# Exploring a minibinder's interface with a sand fly protein

The target is the putative ecdysteroid-regulated 16 kDa protein from Phlebotominae.

Target sequence: MKNLLLPLFTATLIVAVRSDYANIFRDCGSKAGSFSKVEVTNCDPNHPPCILKRNTNATICIEFTPNVECGEITAVVHGDLMGVSVPFPISNPNACTSAGVDCPVKPGTTYRYTATLPVLKSYPKVKVDVKWELKDSHNNDIVCVIIPAKVD

Starting minibinder: MMTEEQVKKNREFLKERGLDDPRIIEVIKKIPAEEDDIVHMIQAVAQTPEIALENLKKLLKRVQ

Predicted structure:
Amino acid sequence: MKNLLLPLFTATLIVAVRSDYANIFRDCGSKAGSFSKVEVTNCDPNHPPCILKRNTNATICIEFTPNVECGEITAVVHGDLMGVSVPFPISNPNACTSAGVDCPVKPGTTYRYTATLPVLKSYPKVKVDVKWELKDSHNNDIVCVIIPAKVD
Amino acid sequence: MMTEEQVKKNREFLKERGLDDPRIIEVIKKIPAEEDDIVHMIQAVAQTPEIALENLKKLLKRVQ
């Protein structure tokens, strides 16, 4: 009797091996690559949204793997505010300089991109989906990630 | 529609941001009052009056 119940418990354990952390970072069209890890200041992926504290700079780190060789990568950031996409200014749009990425990038190699997002004191407390794009020289997305956030 | 108090606050914020284009406040007046925080964020992130106006017109279309 006890041994017949072990197979059912073992099958339950196999399902429980799946990751049980929430992956709040959504792919929005990473066609010239993929991302494997996103880290954001004051962001616990198990307790969304990410908190963007006003009068600070939020640090964003993206581990990504391009599928193209590319010597120029441009970071472009937008915020989605109830379906209106507005550009968010960033201090360094050049991902190949002072962002931890050695260009030209090679297909299949994983890189670690680091940047800041200024969160101005003038921003109201709103929920915003932050779209972070790393674009190749042909304006194709190596990375497109949506970061659910709240300005605080 | 934005209340008189909201329009006054938005006019003051436009001045602080250097977004003095008179077309901007006229678009803001037409936006429902419950969208005031989104209107403020659009102004706060706009680099130019033209960007602010464009995005406020988009918001107006979505909420009409």

Every structure here, and every gain, loss or lack of effect, is computed rather than measured.

## 1. I38W + M41Q + L59F + R62Q

Problem: What do these changes in binder helices 3 and 4 do to the starting design?

Solution: The modelled interface deteriorates sharply, and no reliable binding arrangement emerges. Originally, binder Met41 sits among target Leu81, Phe88, Tyr123 and Pro124, while binder Ile38, Leu59 and Arg62 cover the target's Leu81 to Val84 stretch. Polar glutamine may suit that oily patch poorly, and the new rings may crowd it, but their effects cannot be separated. The starting design remains the running best.

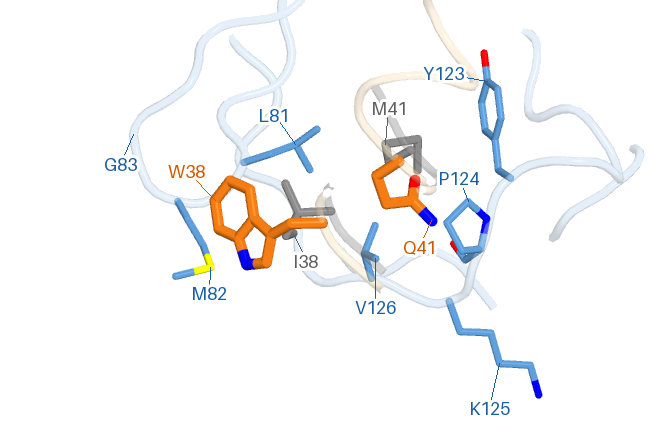
M41Q + I38W overlaid on the earlier pose near target Leu81, Met82 and Tyr123, with old side chains gray, new ones orange and target residues blue. Dashes in these pictures mark polar contacts in a single prediction; a bond that most other predictions lack is treated as absent in the text.

## 2. M41P + R62E

Problem: How does the binder respond to proline in helix 3 and a charge reversal in helix 4?

Solution: Again the modelled interface deteriorates badly, leaving the binder's placement uncertain. Proline removes binder Met41's long hydrophobic side chain and tends to disrupt helices. Glutamate replaces binder Arg62, which hydrogen-bonds to the backbone of target Met82, with a side chain that normally cannot donate such a bond. Neither change is kept.

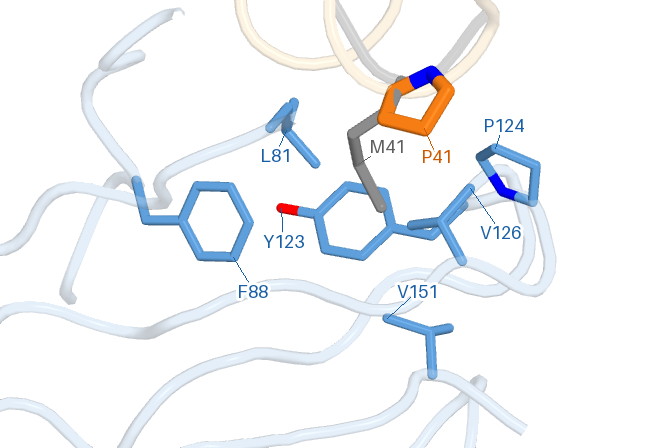
M41P superimposed on the earlier pose, beside target Leu81, Phe88, Tyr123 and Pro124.

## 3. I38V + R62K

Problem: What follows from a conservative swap in each of those helices?

Solution: The modelled interface improves. Binder Val38 keeps isoleucine's contact with target Met82 but lets go of Leu81. Binder Lys62 still rests against target Gly83, without arginine's hydrogen bond. These losses do not explain the gain, though they suggest that the bond is dispensable. This variant becomes the running best.

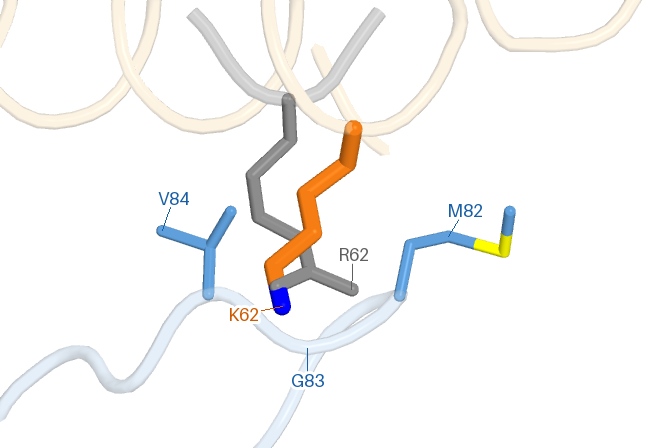
R62K beside target Met82, Gly83 and Val84.

## 4. I42W + N55Y

Problem: What happens when helices 3 and 4 each receive an aromatic ring?

Solution: A large deterioration of the modelled interface follows, with no dependable pose. In the running best, binder Ile42 only grazes target Leu81, Val84 and Val86, and binder Asn55 lies against both valines. Big rings may need more room than exists above these target strands. The variant is dropped.

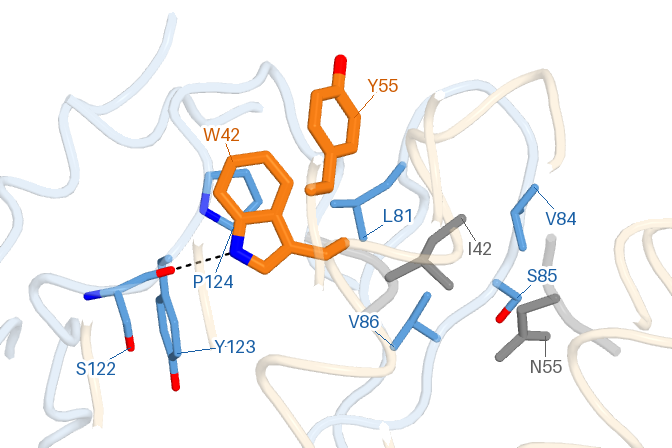
I42W + N55Y with target Leu81, Val84, Val86 and Tyr123.

## 5. M41A + N55G

Problem: How do very small residues fare in the same two helices?

Solution: The modelled interface deteriorates steeply. Binder Ala41 still meets target Leu81, Pro124 and Val126, but lacks methionine's reach to Phe88 and Tyr123. Binder Gly55 retains only a faint touch on target Val84. New contacts from binder Ile42 to target Val86 and binder Gln47 to target Pro89 do not compensate. Lost aromatic packing and glycine's helix-loosening tendency are both plausible causes, and the running best stands.

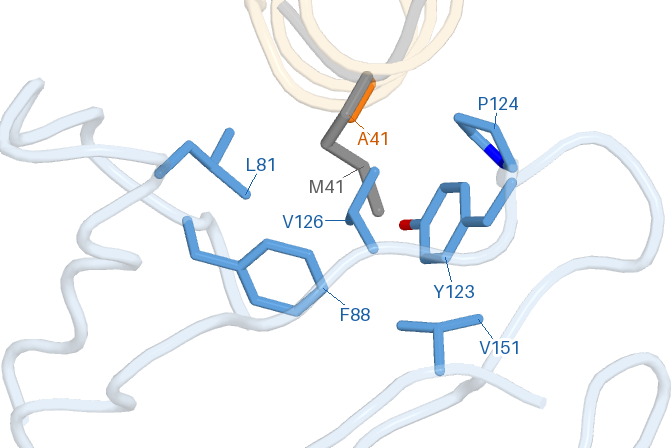
M41A among target Leu81, Phe88, Tyr123, Pro124 and Val126.

## 6. E12K + V38P

Problem: What comes of reversing a charge in helix 1 and placing proline in helix 3?

Solution: The modelled interface deteriorates greatly, so both changes are discarded. Binder position 12 has no lasting target contact either way, and Pro38 meets target Met82 as valine does. Binder Asp37 shifts from target Pro124 to Val126. Such modest differences explain little, so the cost may lie within the binder, perhaps because proline strains helix 3.

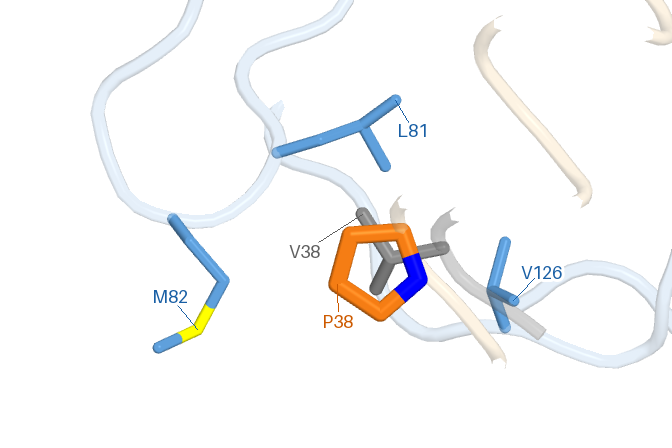
V38P near target Leu81, Met82 and Val126.

## 7. E35D + V63A

Problem: What is the effect of shortening a loop residue and a helix 4 residue?

Solution: The pair makes the modelled interface deteriorate markedly. Binder Glu35 and Val63 each brush target Met82, whereas their replacements make no stable contact, and binder Asp37 leaves target Pro124. Light contacts around Met82 may help seat the binder, but they hardly account for so large an effect. The running best is unchanged.

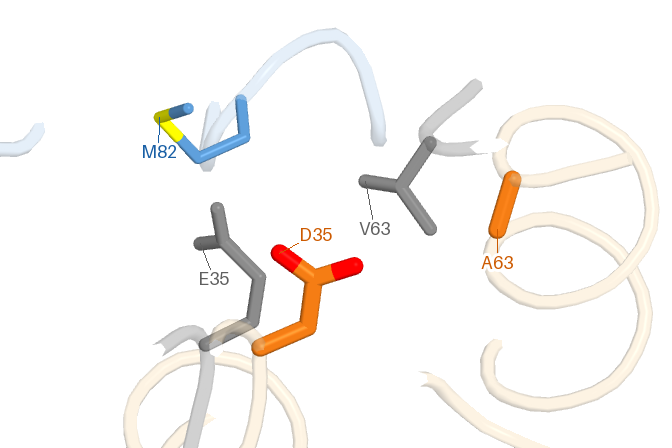
E35D + V63A around target Met82.

## 8. E35D + H40Y + I42M + V45F

Problem: How does that loop change fare alongside a reworked helix 3?

Solution: The modelled interface deteriorates heavily. Binder Tyr40 stays on target Pro124 but loses histidine's hydrogen bond to the Ser122 backbone. Binder Phe45 keeps target Phe88 and Tyr123 while giving up Val86, and binder Asn55 slips off target Val84. Closer packing of binder Asp35 on target Met82, and binder Met42 on target Leu81 and Val84, is not enough. The missing bond may contribute, though it is not tested alone. Nothing carries forward.

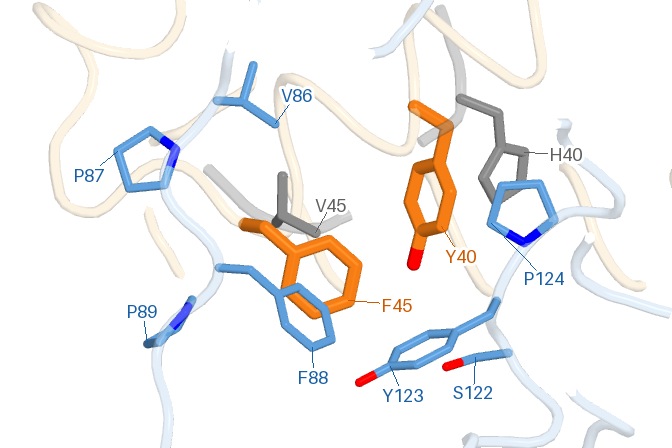
V45F + H40Y with target Val86, Phe88, Ser122, Tyr123 and Pro124.

## 9. H40T + M41R

Problem: What do threonine and arginine do side by side in helix 3?

Solution: The modelled interface deteriorates severely, and the binder cannot be placed with confidence. Threonine is probably too short to reproduce binder His40's bond to target Ser122. Arginine would bring a charge into the hydrophobic patch that binder Met41 occupies, where shedding water is costly. The variant is set aside.

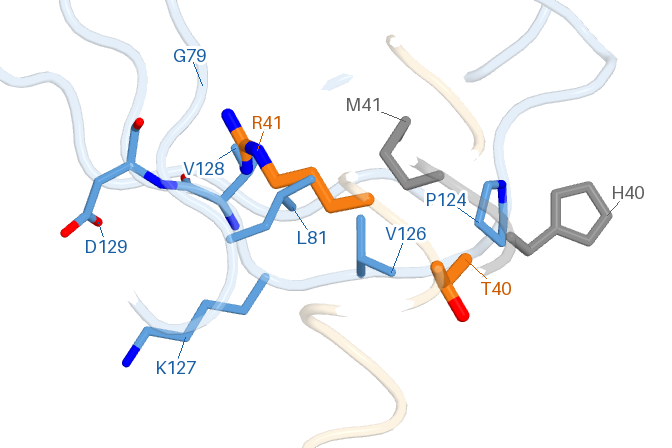
M41R + H40T laid over the earlier pose, near target Leu81, Pro124, Val126 and Asp129.

## 10. M41S + A44E + V45L + K58R

Problem: How do three changes in helix 3 combine with one in helix 4?

Solution: Together they cause a major deterioration of the modelled interface, with no trustworthy pose. Binder Met41, Ala44 and Val45 normally gather around target Tyr123, while binder Lys58 lies on target Val84. Serine and glutamate would make the tyrosine's surroundings much more polar, a plausible cost, although the milder swaps may also matter. None is retained.

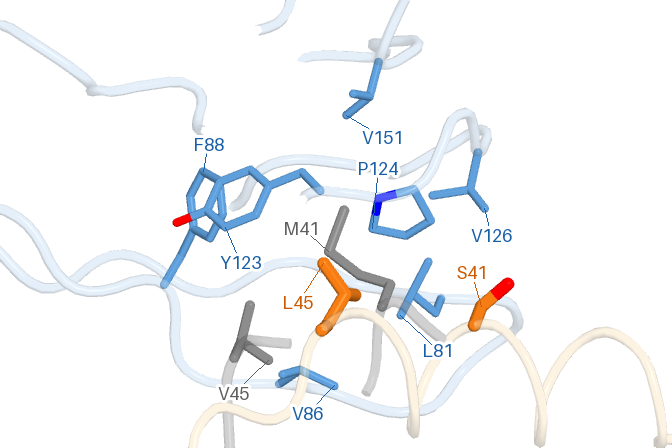
M41S + V45L beside target Leu81, Val86, Phe88 and Tyr123.

## 11. N55S + L59V

Problem: What happens with two smaller side chains in helix 4?

Solution: Here the modelled interface improves. Binder Ser55 only skims target Val84 and Val86, where asparagine packs, and binder Val59 preserves leucine's contacts with target Met82 and Val84. Target Val86 now meets binder Ile42 instead of Val45, and binder Ile51 gains target Pro87. The smaller residues may let the helices settle more comfortably against the strand. Both changes join the running best.

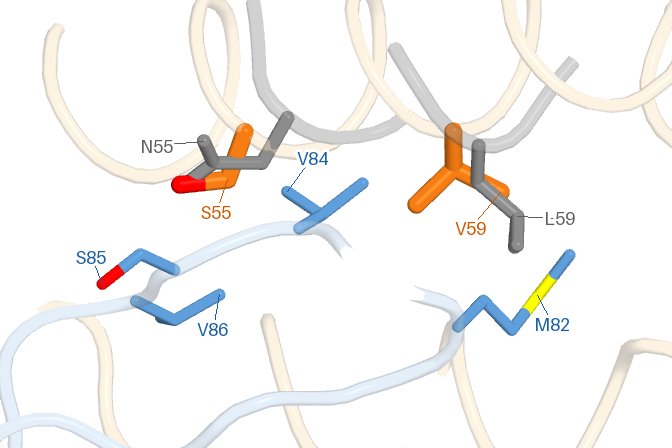
N55S + L59V along target Met82, Val84, Ser85 and Val86.

## 12. I42V + K62Q

Problem: What results from trimming a helix 3 residue and removing a helix 4 charge?

Solution: The modelled interface deteriorates. Binder Ile42's packing against target Val86 fades to a glancing touch with valine. Likewise, binder Gln62 only brushes target Met82, Gly83 and Val84, whereas lysine rests against the latter two. Looser packing at either site could be responsible, so Ile42 and Lys62 stay.

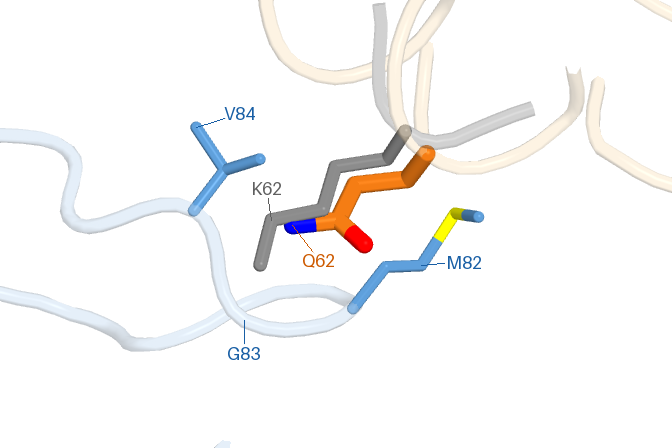
K62Q next to target Met82, Gly83 and Val84.

## 13. E35D + D37H + M41R + I51V

Problem: How does the binder take changes spread over a loop and helices 3 and 4?

Solution: The modelled interface deteriorates drastically, and no convincing complex is predicted. The changes shorten binder Glu35 and Ile51, which contact target Met82 and Pro87 respectively, and replace binder Asp37 at the edge of target Pro124 and Lys125. As in variant 9, a charged arginine in place of binder Met41 is a likely but unproven culprit. The running best holds.

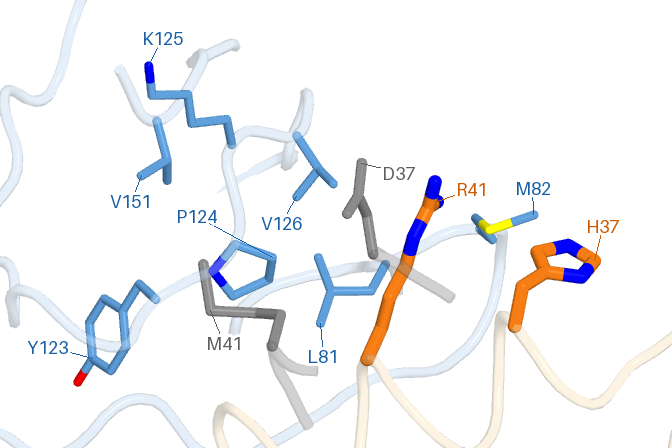
M41R + D37H near target Leu81, Tyr123, Pro124, Lys125 and Val126.

## 14. E35V + V45W

Problem: What do a loop valine and a helix 3 tryptophan bring?

Solution: They make the modelled interface deteriorate. Binder Val35 keeps glutamate's contact with target Met82. Binder Trp45 stays on target Phe88 and reaches Gly79, Leu81, Val86 and Val128, but abandons Tyr123. Meanwhile binder Met41 loses target Phe88, suggesting that the ring wins its contacts at a neighbor's expense. Neither change is adopted.

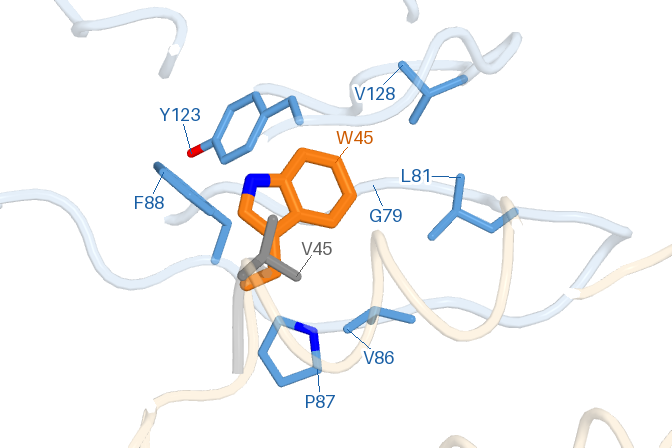
V45W among target Gly79, Leu81, Val86, Phe88, Tyr123 and Val128.

## 15. N10H + D37V + Q43I + K57E

Problem: What follows when polar and charged residues are replaced in helices 1, 3 and 4?

Solution: The modelled interface improves, and all four changes enter the running best. Where binder Asp37 merely grazes target Pro124 and Lys125, Val37 packs against target Pro124 and Val126, a sensible match of nonpolar surfaces. Binder Val59 loses target Met82. Binder positions 10, 43 and 57 make no persistent target contact before or after, so D37V is the most visible explanation, though its effect is not isolated.

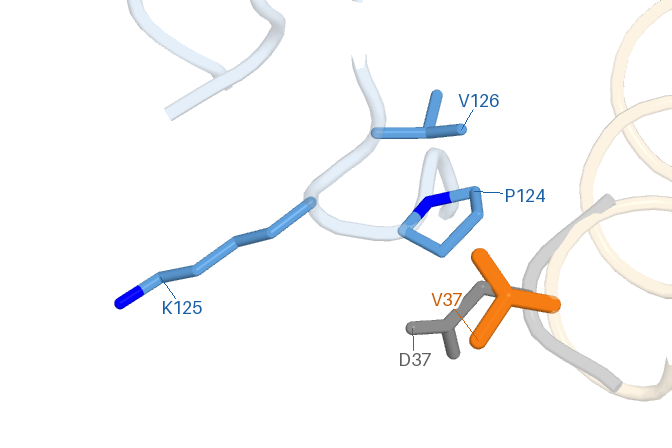
D37V beside target Pro124, Lys125 and Val126.

## 16. M41V + S55M

Problem: What if helix 3 gives up a methionine and helix 4 receives one?

Solution: A sharp deterioration of the modelled interface results, and the pose becomes uncertain. Valine is hydrophobic, but probably too short to span binder Met41's patch from target Phe88 to Val126. Methionine may also crowd the spot where binder Ser55 now meets target Val86. The variant is rejected.

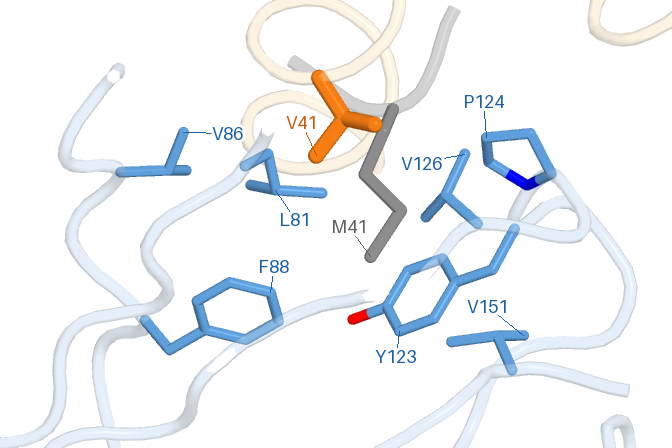
M41V with target Leu81, Phe88, Tyr123, Pro124 and Val126.

## 17. V37A + V45Y

Problem: What happens when one helix 3 valine shrinks and another grows?

Solution: The modelled interface deteriorates strongly. Binder Ala37 loses valine's packing on target Pro124 and Val126, only skimming Pro124 and Lys125. Binder Tyr45 keeps valine's partners, adds target Leu81, Val86 and Pro87, and hydrogen-bonds to the Gly79 backbone. Yet binder Met41 again loses target Phe88, as it does with tryptophan. The losses appear to outweigh the additions, and the running best stays.

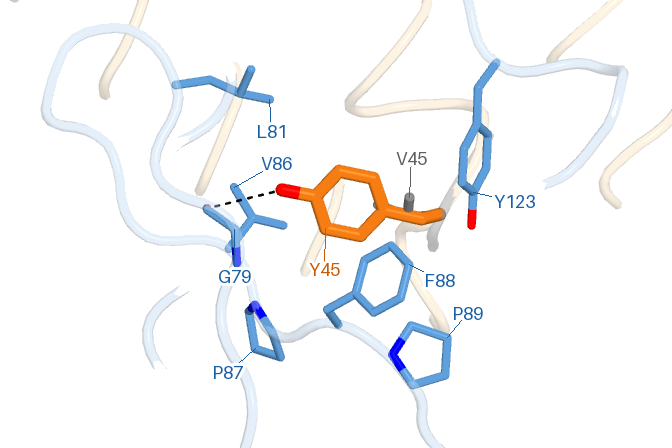
V45Y among target Gly79, Leu81, Val86, Phe88 and Tyr123.

## What this target wants from a binder

The overall best is variant 15, whose modelled interface is confidently predicted and greatly improved over the start. It carries N10H + D37V + I38V + Q43I + N55S + K57E + L59V + R62K.

Final sequence: MMTEEQVKKHREFLKERGLDDPRIIEVIKKIPAEEDVVVHMIIAVAQTPEIALESLEKVLKKVQ

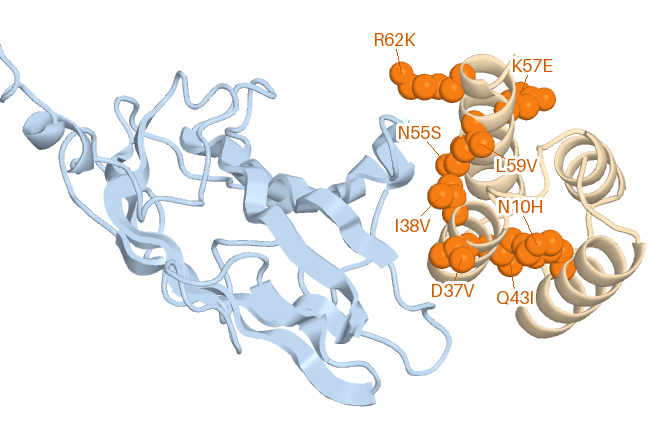
The final complex, with the target pale blue, the binder pale orange and side chains that differ from the start as orange spheres.

The predictions favor a largely hydrophobic helix 3 centered on binder Met41, whose long, flexible side chain reaches target Leu81, Phe88, Tyr123, Pro124 and Val126. Every variant replacing it fares far worse, although each also carries other changes. Compact nonpolar binder residues surround it: Val37 on target Pro124 and Val126, Val38 on target Met82, Ile42 on target Val86, Ala44 on target Tyr123, and Val45 on target Phe88, Pro89 and Tyr123. Binder His40 adds a hydrogen bond to the backbone of target Ser122, a residue that binder Phe13 also touches.

Along the target's Gly83 to Pro87 stretch, the predictions favor small Ser55 and Val59 in binder helix 4, flanked by Ile51 and the long side chains of Lys58 and Lys62.

Judging from combined changes, they disfavor proline in helix 3, polar or shorter replacements for binder Met41, aromatic rings at binder positions 38, 42, 45 and 55, and shortening binder Glu35 to aspartate. Extra contacts alone do not secure a better predicted interface: the favored side chains fit their own patch while leaving the central packing intact.